# Reviewing a nanobody against PurS

The starting design is a nanobody (VHH) modelled against PurS, a subunit of phosphoribosylformylglycinamidine synthase from Bacteroidota. Nothing here is measured in a lab: every structure and outcome is a computed prediction.

Target: MKFIAHIDVMPLKELLDPQGKAVQAALKQLGLNQTEDVRIGKHIELTLESADASEARQIAEQACEQLLANPVMEYAHIQIVPAPDSQAS

Starting nanobody: QVQLVESGGGLVQAGDSLRLSCAASGLTSSLYGMGWFRQAPGREREFVASIRVYTGKTYGTDSVKGRFAISRDNAKNTMYLQMNSLKPEDTAVYYCAAVEGYLSPDYDFYWGQGTQVTVSS

Predicted structure:
């Protein structure tokens, strides 16, 4: 059965995010002065074959723990959904 | 409680080597990664290198690749940064960092106190 893991990899809250700071400055130059903070990360979609959503989550967690999130720089948030074509049968 | 204590900083000449140590106490089995950051006066603190605890895989910023090597003694919860071919631009306060967990919202981040590295030309 196929699943999609939606994985957000974000800079740790304790760290300065230089890309976010540059984007915040640019937004203020455009006149959007209500903006106070910008944090920029990656959205990763990982297609998985597993027996159920619980197993899909465990695979996605291992991927983040072992590769997708850079240690001491990033944290991850994971959401599992059925893949669109997993329902065709 | 978690404590990170850096040592090994000092004044050296360009081309010299230094080895920084970070002794950690109070960390748990949820330790995910450890790393080094540095901050020069008037600049933002920047990432230098890190190590993923369970795999031992290392990461380093481009400006130190080939010159700095991070390692960890698993038995002692001590992390090292071997710094070779030092340049004046490596002058900074070097901070040890550790992260327990890696999933929002349940990670914890810790800084050390910093150790000064000064490289004269």
């Amino acid at each position: 059965m196929k699943f999609i893991a939606h994985i957000d990899v974000m800079p740790l809250k304790e760290l300065l995010d230089p890309q976010g700071k540059a984007v915040q400055a640019a937004l203020k130059q455009l006149g959007l002065n209500q903006t106070e903070d910008v944090r920029i990360g990656k959205h990763i979609e990982l297609t998985l074959e597993s027996a159920d959503a619980s197993e899909a989550r465990q695979i996605a967690e291992q991927a983040c723990e072992q590769l997708l999130a850079n240690p001491v720089m990033e944290y991850a948030h994971i959401q599992i959904v059925p893949a669109p074509d997993s329902q065709a049968s | 409680q978690v404590q990170l204590v850096e040592s090994g900083g000092g004044l050296v000449q360009a081309g010299d080597s230094l080895r920084l140590s970070c002794a950690a106490s109070g960390l748990t089995s949820s330790l995910y990664g450890m790393g080094w950051f540095r901050q020069a006066p008037g600049r933002e603190r920047e990432f230098v290198a890190s190590i993923r605890v369970y795999t031992g895989k290392t990461y380093g910023t481009d400006s130190v690749k080939g010159r700095f090597a991070i390692s960890r003694d698993n038995a002692k919860n001590t992390m090292y940064l071997q710094m070779n071919s030092l340049k004046p631009e490596d002058t900074a306060v070097y901070y040890c960092a550790a992260v327990e967990g890696y999933l929002s919202p349940d990670y914890d981040f810790y800084w050390g106190q910093g150790t000064q590295v000064t490289v004269s030309s």

Numbering is sequential along each chain, with no antibody scheme applied. The binder's CDR1 and CDR2 meet the target's helix around E65 and the following loop through P71. Its framework covers target L15, L16, V72 and M73, while CDR3 reaches from the helix across the strand at A76 to the L12–L15 loop.

Each design modifies the best so far, called the incumbent, and its changes carry forward only if it does better.

## Y to F at position 59, F to R at position 109

The binder's Y59, in CDR2, rests on target N70 and P71, and its F109, in CDR3, lies against L12, E14 and L15. With both changed, the design is predicted to bind more weakly than the incumbent. No reliable pose emerges. A charge beside two leucines may be costly, but the changes cannot be separated.

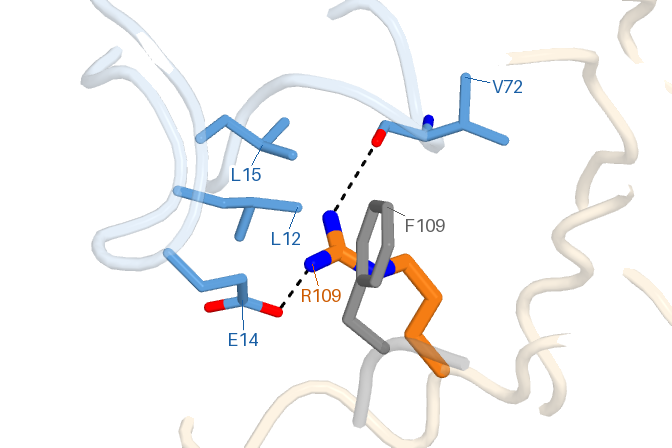
F to R at position 109 near target L12, E14, L15 and V72, with the old side chain gray, the new one orange and target residues blue. The close-ups each come from a single predicted structure, whose polar contacts are dashed; a bond that most other predictions lack is treated as absent in the text.

## S to D at position 30

S30, in CDR1, makes no lasting contact with the target. With aspartate here, predicted binding is flat. D30 also stays clear, which probably explains the tolerance, although some contacts shift elsewhere.

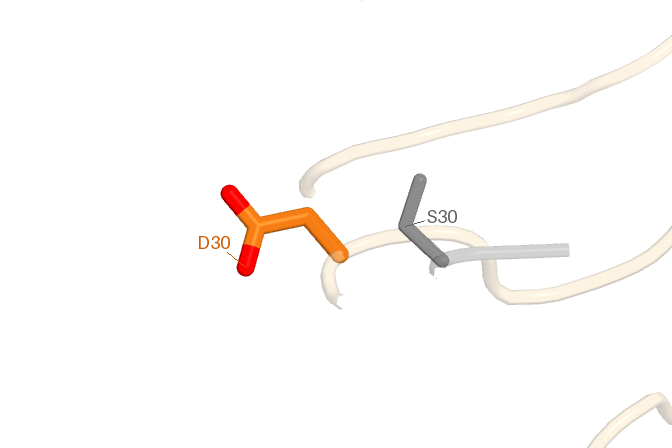
S to D at position 30, with no target residue near enough to draw.

## Y to F at position 107

Y107, in CDR3, sits against target L12 and Y75 and hydrogen-bonds to E14 and the K13 backbone. The phenylalanine variant's computed binding is far worse, and its pose is uncertain. Only the hydroxyl is removed, suggesting that its hydrogen bonds anchor CDR3 to this loop.

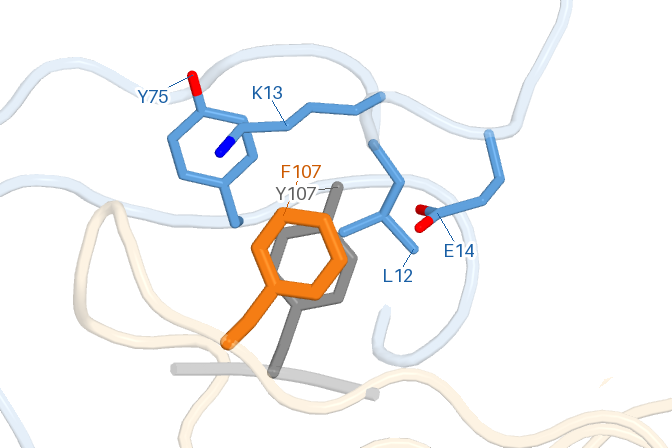
Y to F at position 107, near target L12, K13, E14 and Y75.

## Y to F at position 107, F to M at position 109

Both original CDR3 rings touch target L12 and E14, and F109 also covers L15. Changing the pair appears in the model to impair binding severely, leaving no dependable pose. Phenylalanine at 107 causes a large loss alone, so methionine's effect is unknown.

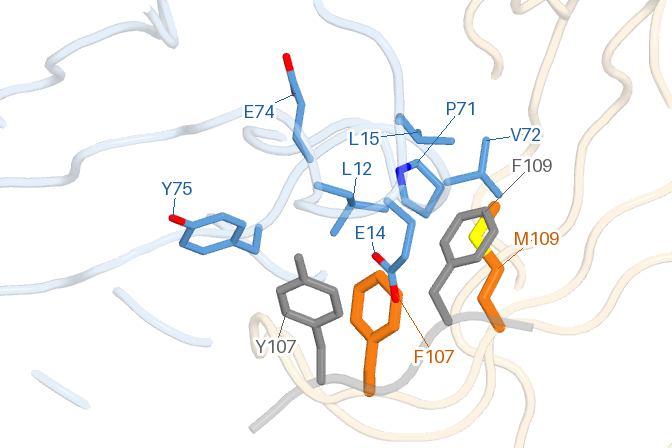
Y to F at position 107 and F to M at position 109, near target L12, E14, L15 and Y75.

## Y to D at position 102

Y102, in CDR3, lies on target C64 and E65, hydrogen-bonds to the E61 backbone and pairs backbone to backbone with A76. Aspartate leaves the predicted hold looser, with no trustworthy pose. It probably gives up ring packing while bringing negative charge near two glutamates.

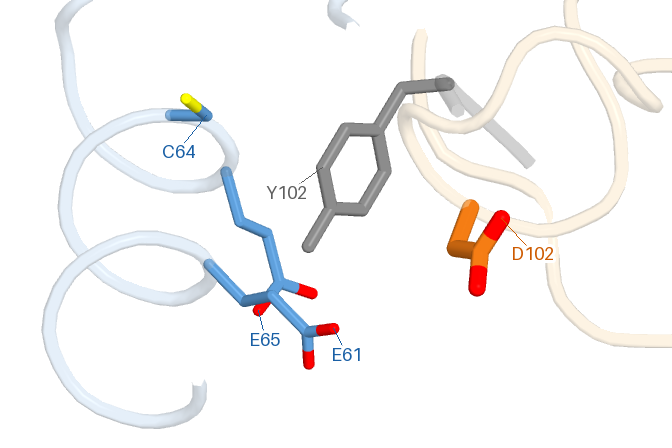
Y to D at position 102, laid onto the earlier pose beside target E61, C64 and E65.

## Y to L at position 107

The binder's Y107 offers a ring to target L12 and Y75 and hydrogen bonds to K13 and E14. With leucine, the design is expected to underperform the incumbent. Its placement is uncertain, but a nonpolar side chain cannot supply those bonds.

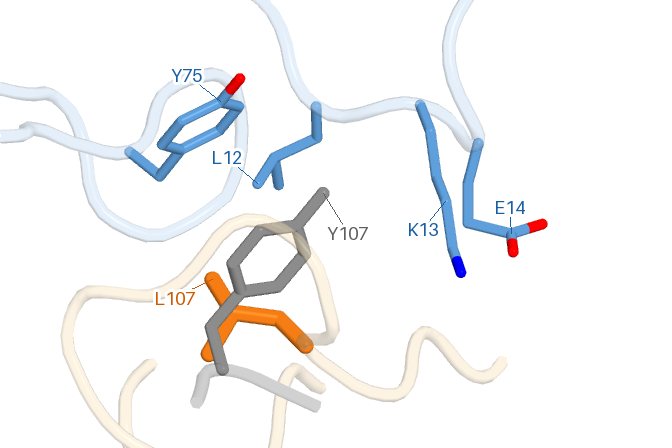
Y to L at position 107, near target L12, K13, E14 and Y75.

## G to D at position 35

G35, in CDR1, only grazes target V72. The aspartate design is predicted to bind more weakly, and no clear pose is found. Glycine may leave room for the valine that a side chain would crowd, and charge suits that nonpolar neighbour poorly.

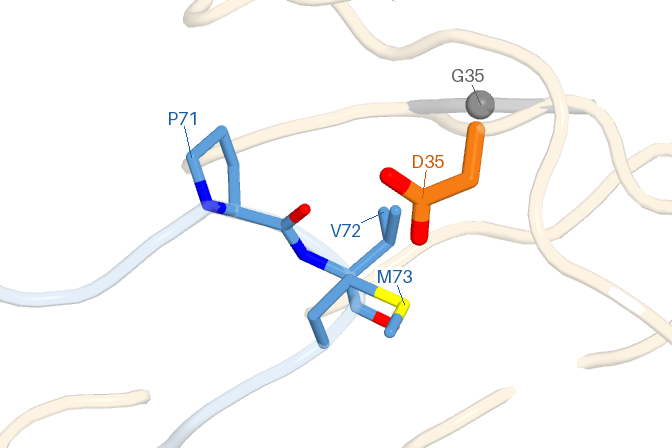
G to D at position 35, laid onto the earlier pose beside target P71, V72 and M73.

## F to H at position 109

The binder's F109 covers target L12, E14 and L15. With histidine, computed binding is down and the pose is unresolved. A smaller, more polar ring is probably a poorer partner for the two leucines.

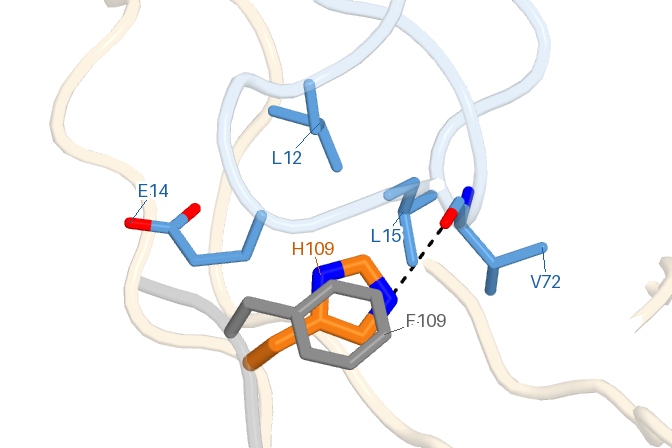
F to H at position 109, near target L12, E14, L15 and V72.

## Y to D at position 59, L to D at position 103

The binder's Y59 rests on target N70 and P71, while L103, in CDR3, touches E61, A76 and I78. The double variant's predicted binding is about equivalent to the incumbent's. D59 merely brushes N70 and D103 brushes A76, and the binder's S50 and Y102 each lose a hydrogen bond. Neither original side chain seems essential, though opposing effects could cancel.

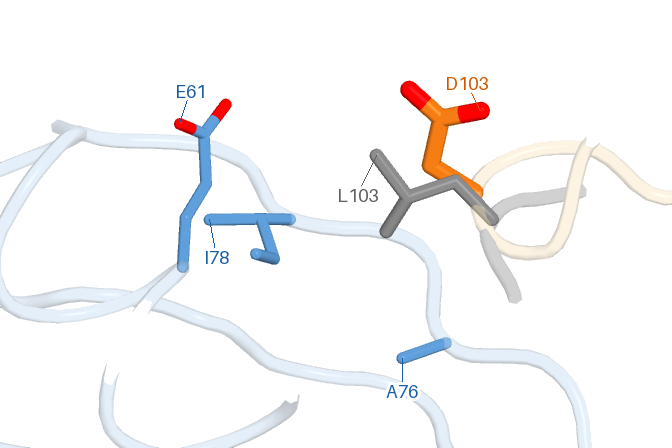
L to D at position 103, near target E61, A76 and I78.

## Y to R at position 102, Y to F at position 107

The binder's Y102 meets the target helix at E61, C64 and E65, and Y107 bonds to the loop at K13 and E14. Replacing both appears to impair modelled binding greatly, with no credible pose. The missing hydroxyl at 107 could account for this, leaving arginine's contribution open.

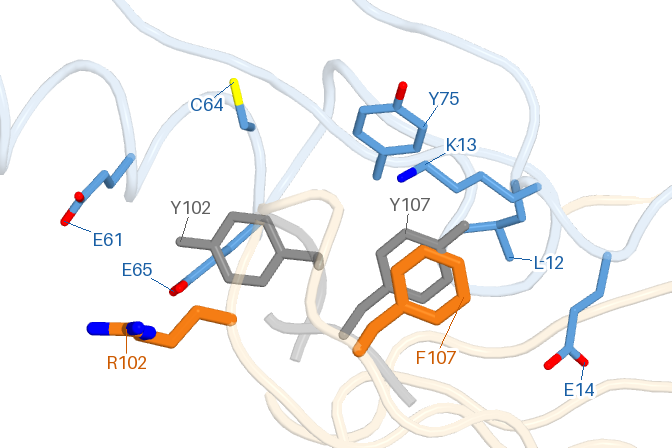
Y to R at position 102 and Y to F at position 107, near target L12, K13, E14, E61, C64, E65 and Y75.

## Y to H at position 107

The binder's Y107 reaches past target L12 and Y75 to bond with K13 and E14. Histidine leaves the predicted hold looser and the pose in doubt. It can form hydrogen bonds but probably lacks tyrosine's reach. The contacts do not explain why phenylalanine fares worse than histidine or leucine.

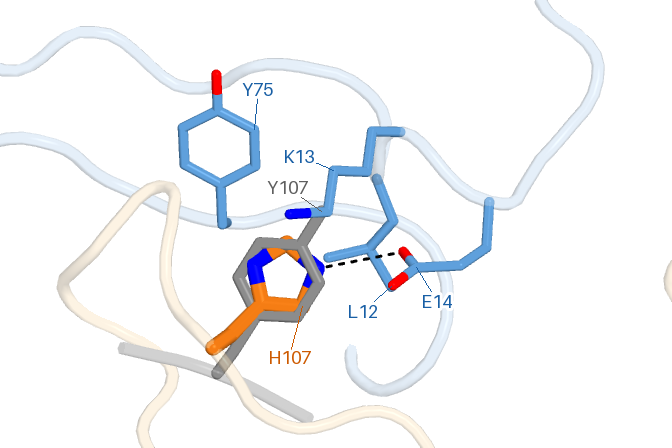
Y to H at position 107, near target L12, K13, E14 and Y75.

## G to T at position 35

The binder's G35 makes only glancing contact with target V72. With threonine, the design is expected to fall short of the incumbent, and it has no firm pose. Since neutral and charged replacements both lose, limited space is a likelier cause than charge alone.

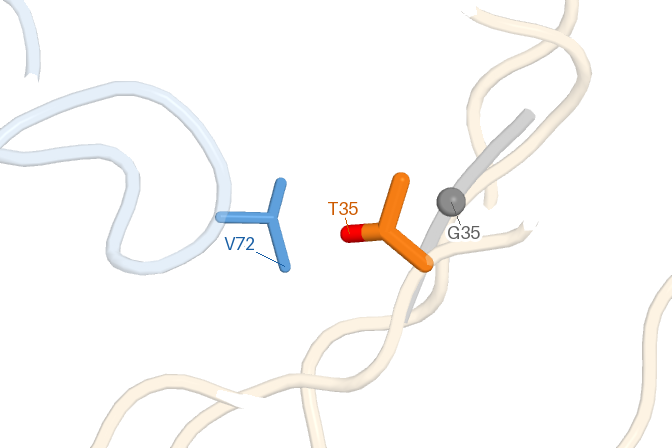
G to T at position 35, beside target V72.

## Y to R at position 54

Y54, in CDR2, leans on target E65. The arginine design is predicted to bind more strongly and becomes the incumbent. R54 forms a salt bridge with E65 and lies against Q66. A long, positive side chain plausibly suits this acidic helix better than a ring.

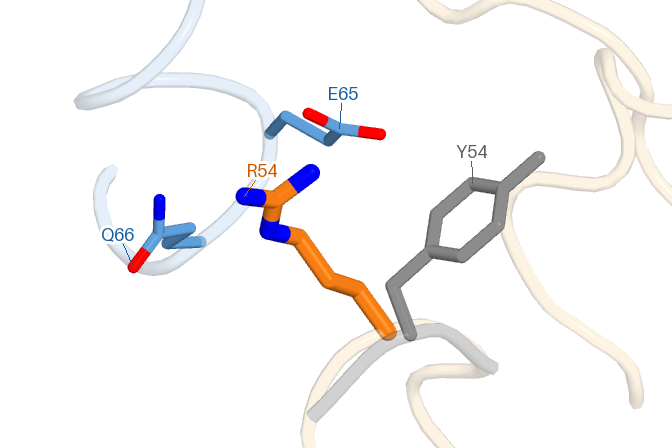
Y to R at position 54, beside target E65 and Q66.

## L to I at position 31, Y to S at position 59

L31, in CDR1, has no stable target contact, and the binder's Y59 rests on target N70 and P71. Predicted binding is up, so both changes join R54 in the incumbent. I31 just reaches E65, and S59 skims N70. The binder's S50, V99 and Y102 gain packing on target V72, P71 and A69 respectively, while Y32 lets go of A69 and P71. The gain may come from reseating on this loop, but neither change can be credited alone.

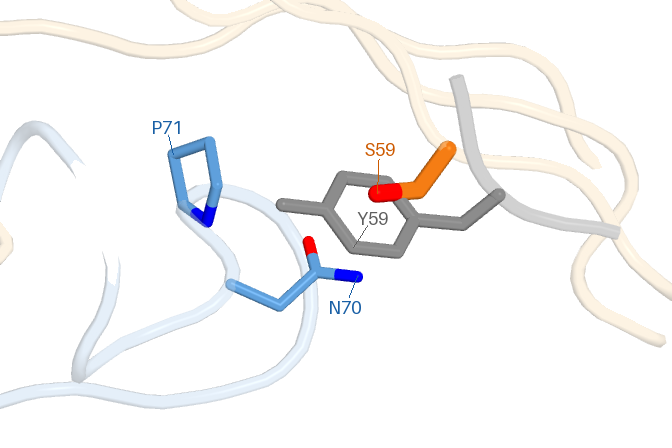
Y to S at position 59, beside target N70 and P71.

## L to F at position 103

In the incumbent, the binder's L103 packs only against target E61. The phenylalanine variant's computed binding is worse. F103 touches more of the target, adding C64, E65, A76 and I78, but neighbouring S104 loses its backbone hydrogen bond with A76. The bulky ring may pry CDR3 from the strand, costing more than the extra packing earns.

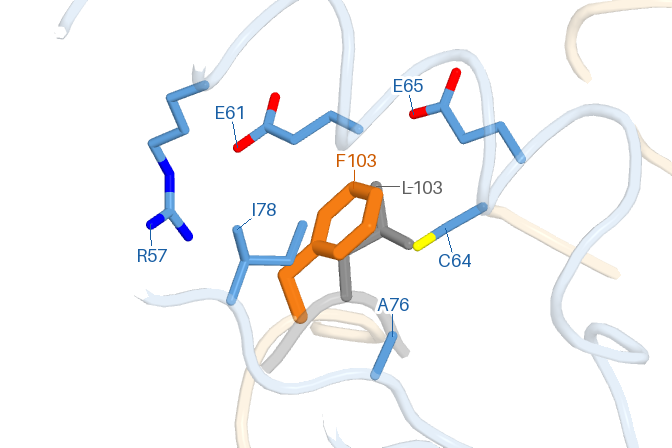
L to F at position 103, near target E61, C64, E65, A76 and I78.

## T to S at position 55

T55, in CDR2, makes slight contact with target Q66. Serine appears to enhance modelled binding and is kept. S55 hydrogen-bonds to E65 through both backbone and side chain, and packs against Q66. The binder's R54 trades its salt bridge for a backbone hydrogen bond to E65. Removing a methyl group probably lets this turn settle closer to the helix.

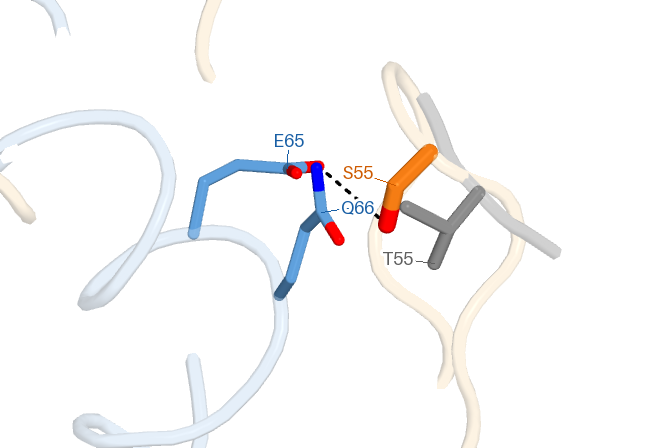
T to S at position 55, beside target E65 and Q66.

## The final design and what PurS wants

The best design carries I31, R54, S55 and S59. It is predicted to bind far better than the start, with a confidently modelled interface.

Final nanobody: QVQLVESGGGLVQAGDSLRLSCAASGLTSSIYGMGWFRQAPGREREFVASIRVRSGKTSGTDSVKGRFAISRDNAKNTMYLQMNSLKPEDTAVYYCAAVEGYLSPDYDFYWGQGTQVTVSS

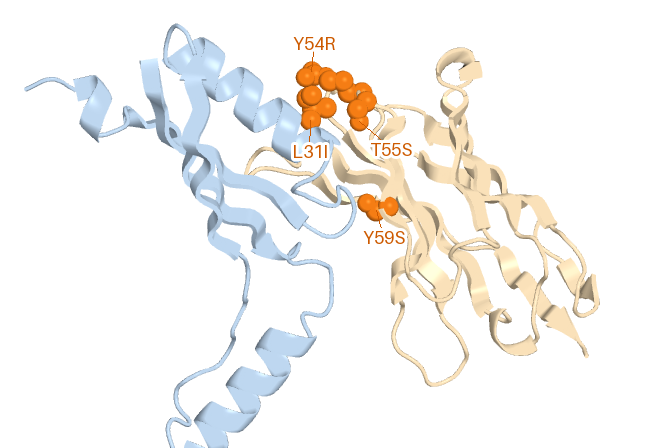
The final complex, with the target pale blue, the binder pale orange and side chains that differ from the start as orange spheres.

The predictions favor keeping the binder's aromatic CDR3 core: Y107 with its hydroxyl at target K13 and E14, F109 over L12 and L15, and Y102 rather than aspartate. They also favor leaving glycine at 35, beside target V72. The binder's F37, F47 and W111 cover the nonpolar L15, V72 and M73 patch, and R52 bonds to backbone around the helix's end, though these four are untested.

At target E65 and Q66, the predictions favor hydrogen-bond donors in CDR2, with arginine at 54 and a compact serine at 55. The salt bridge itself appears dispensable. Binder position 59 accepts a small polar residue, at least alongside other changes, and position 30 tolerates aspartate. The modelled results argue against replacing Y107, making 109 more polar, filling the space at 35, or adding bulk at 103 that disturbs backbone pairing with target A76.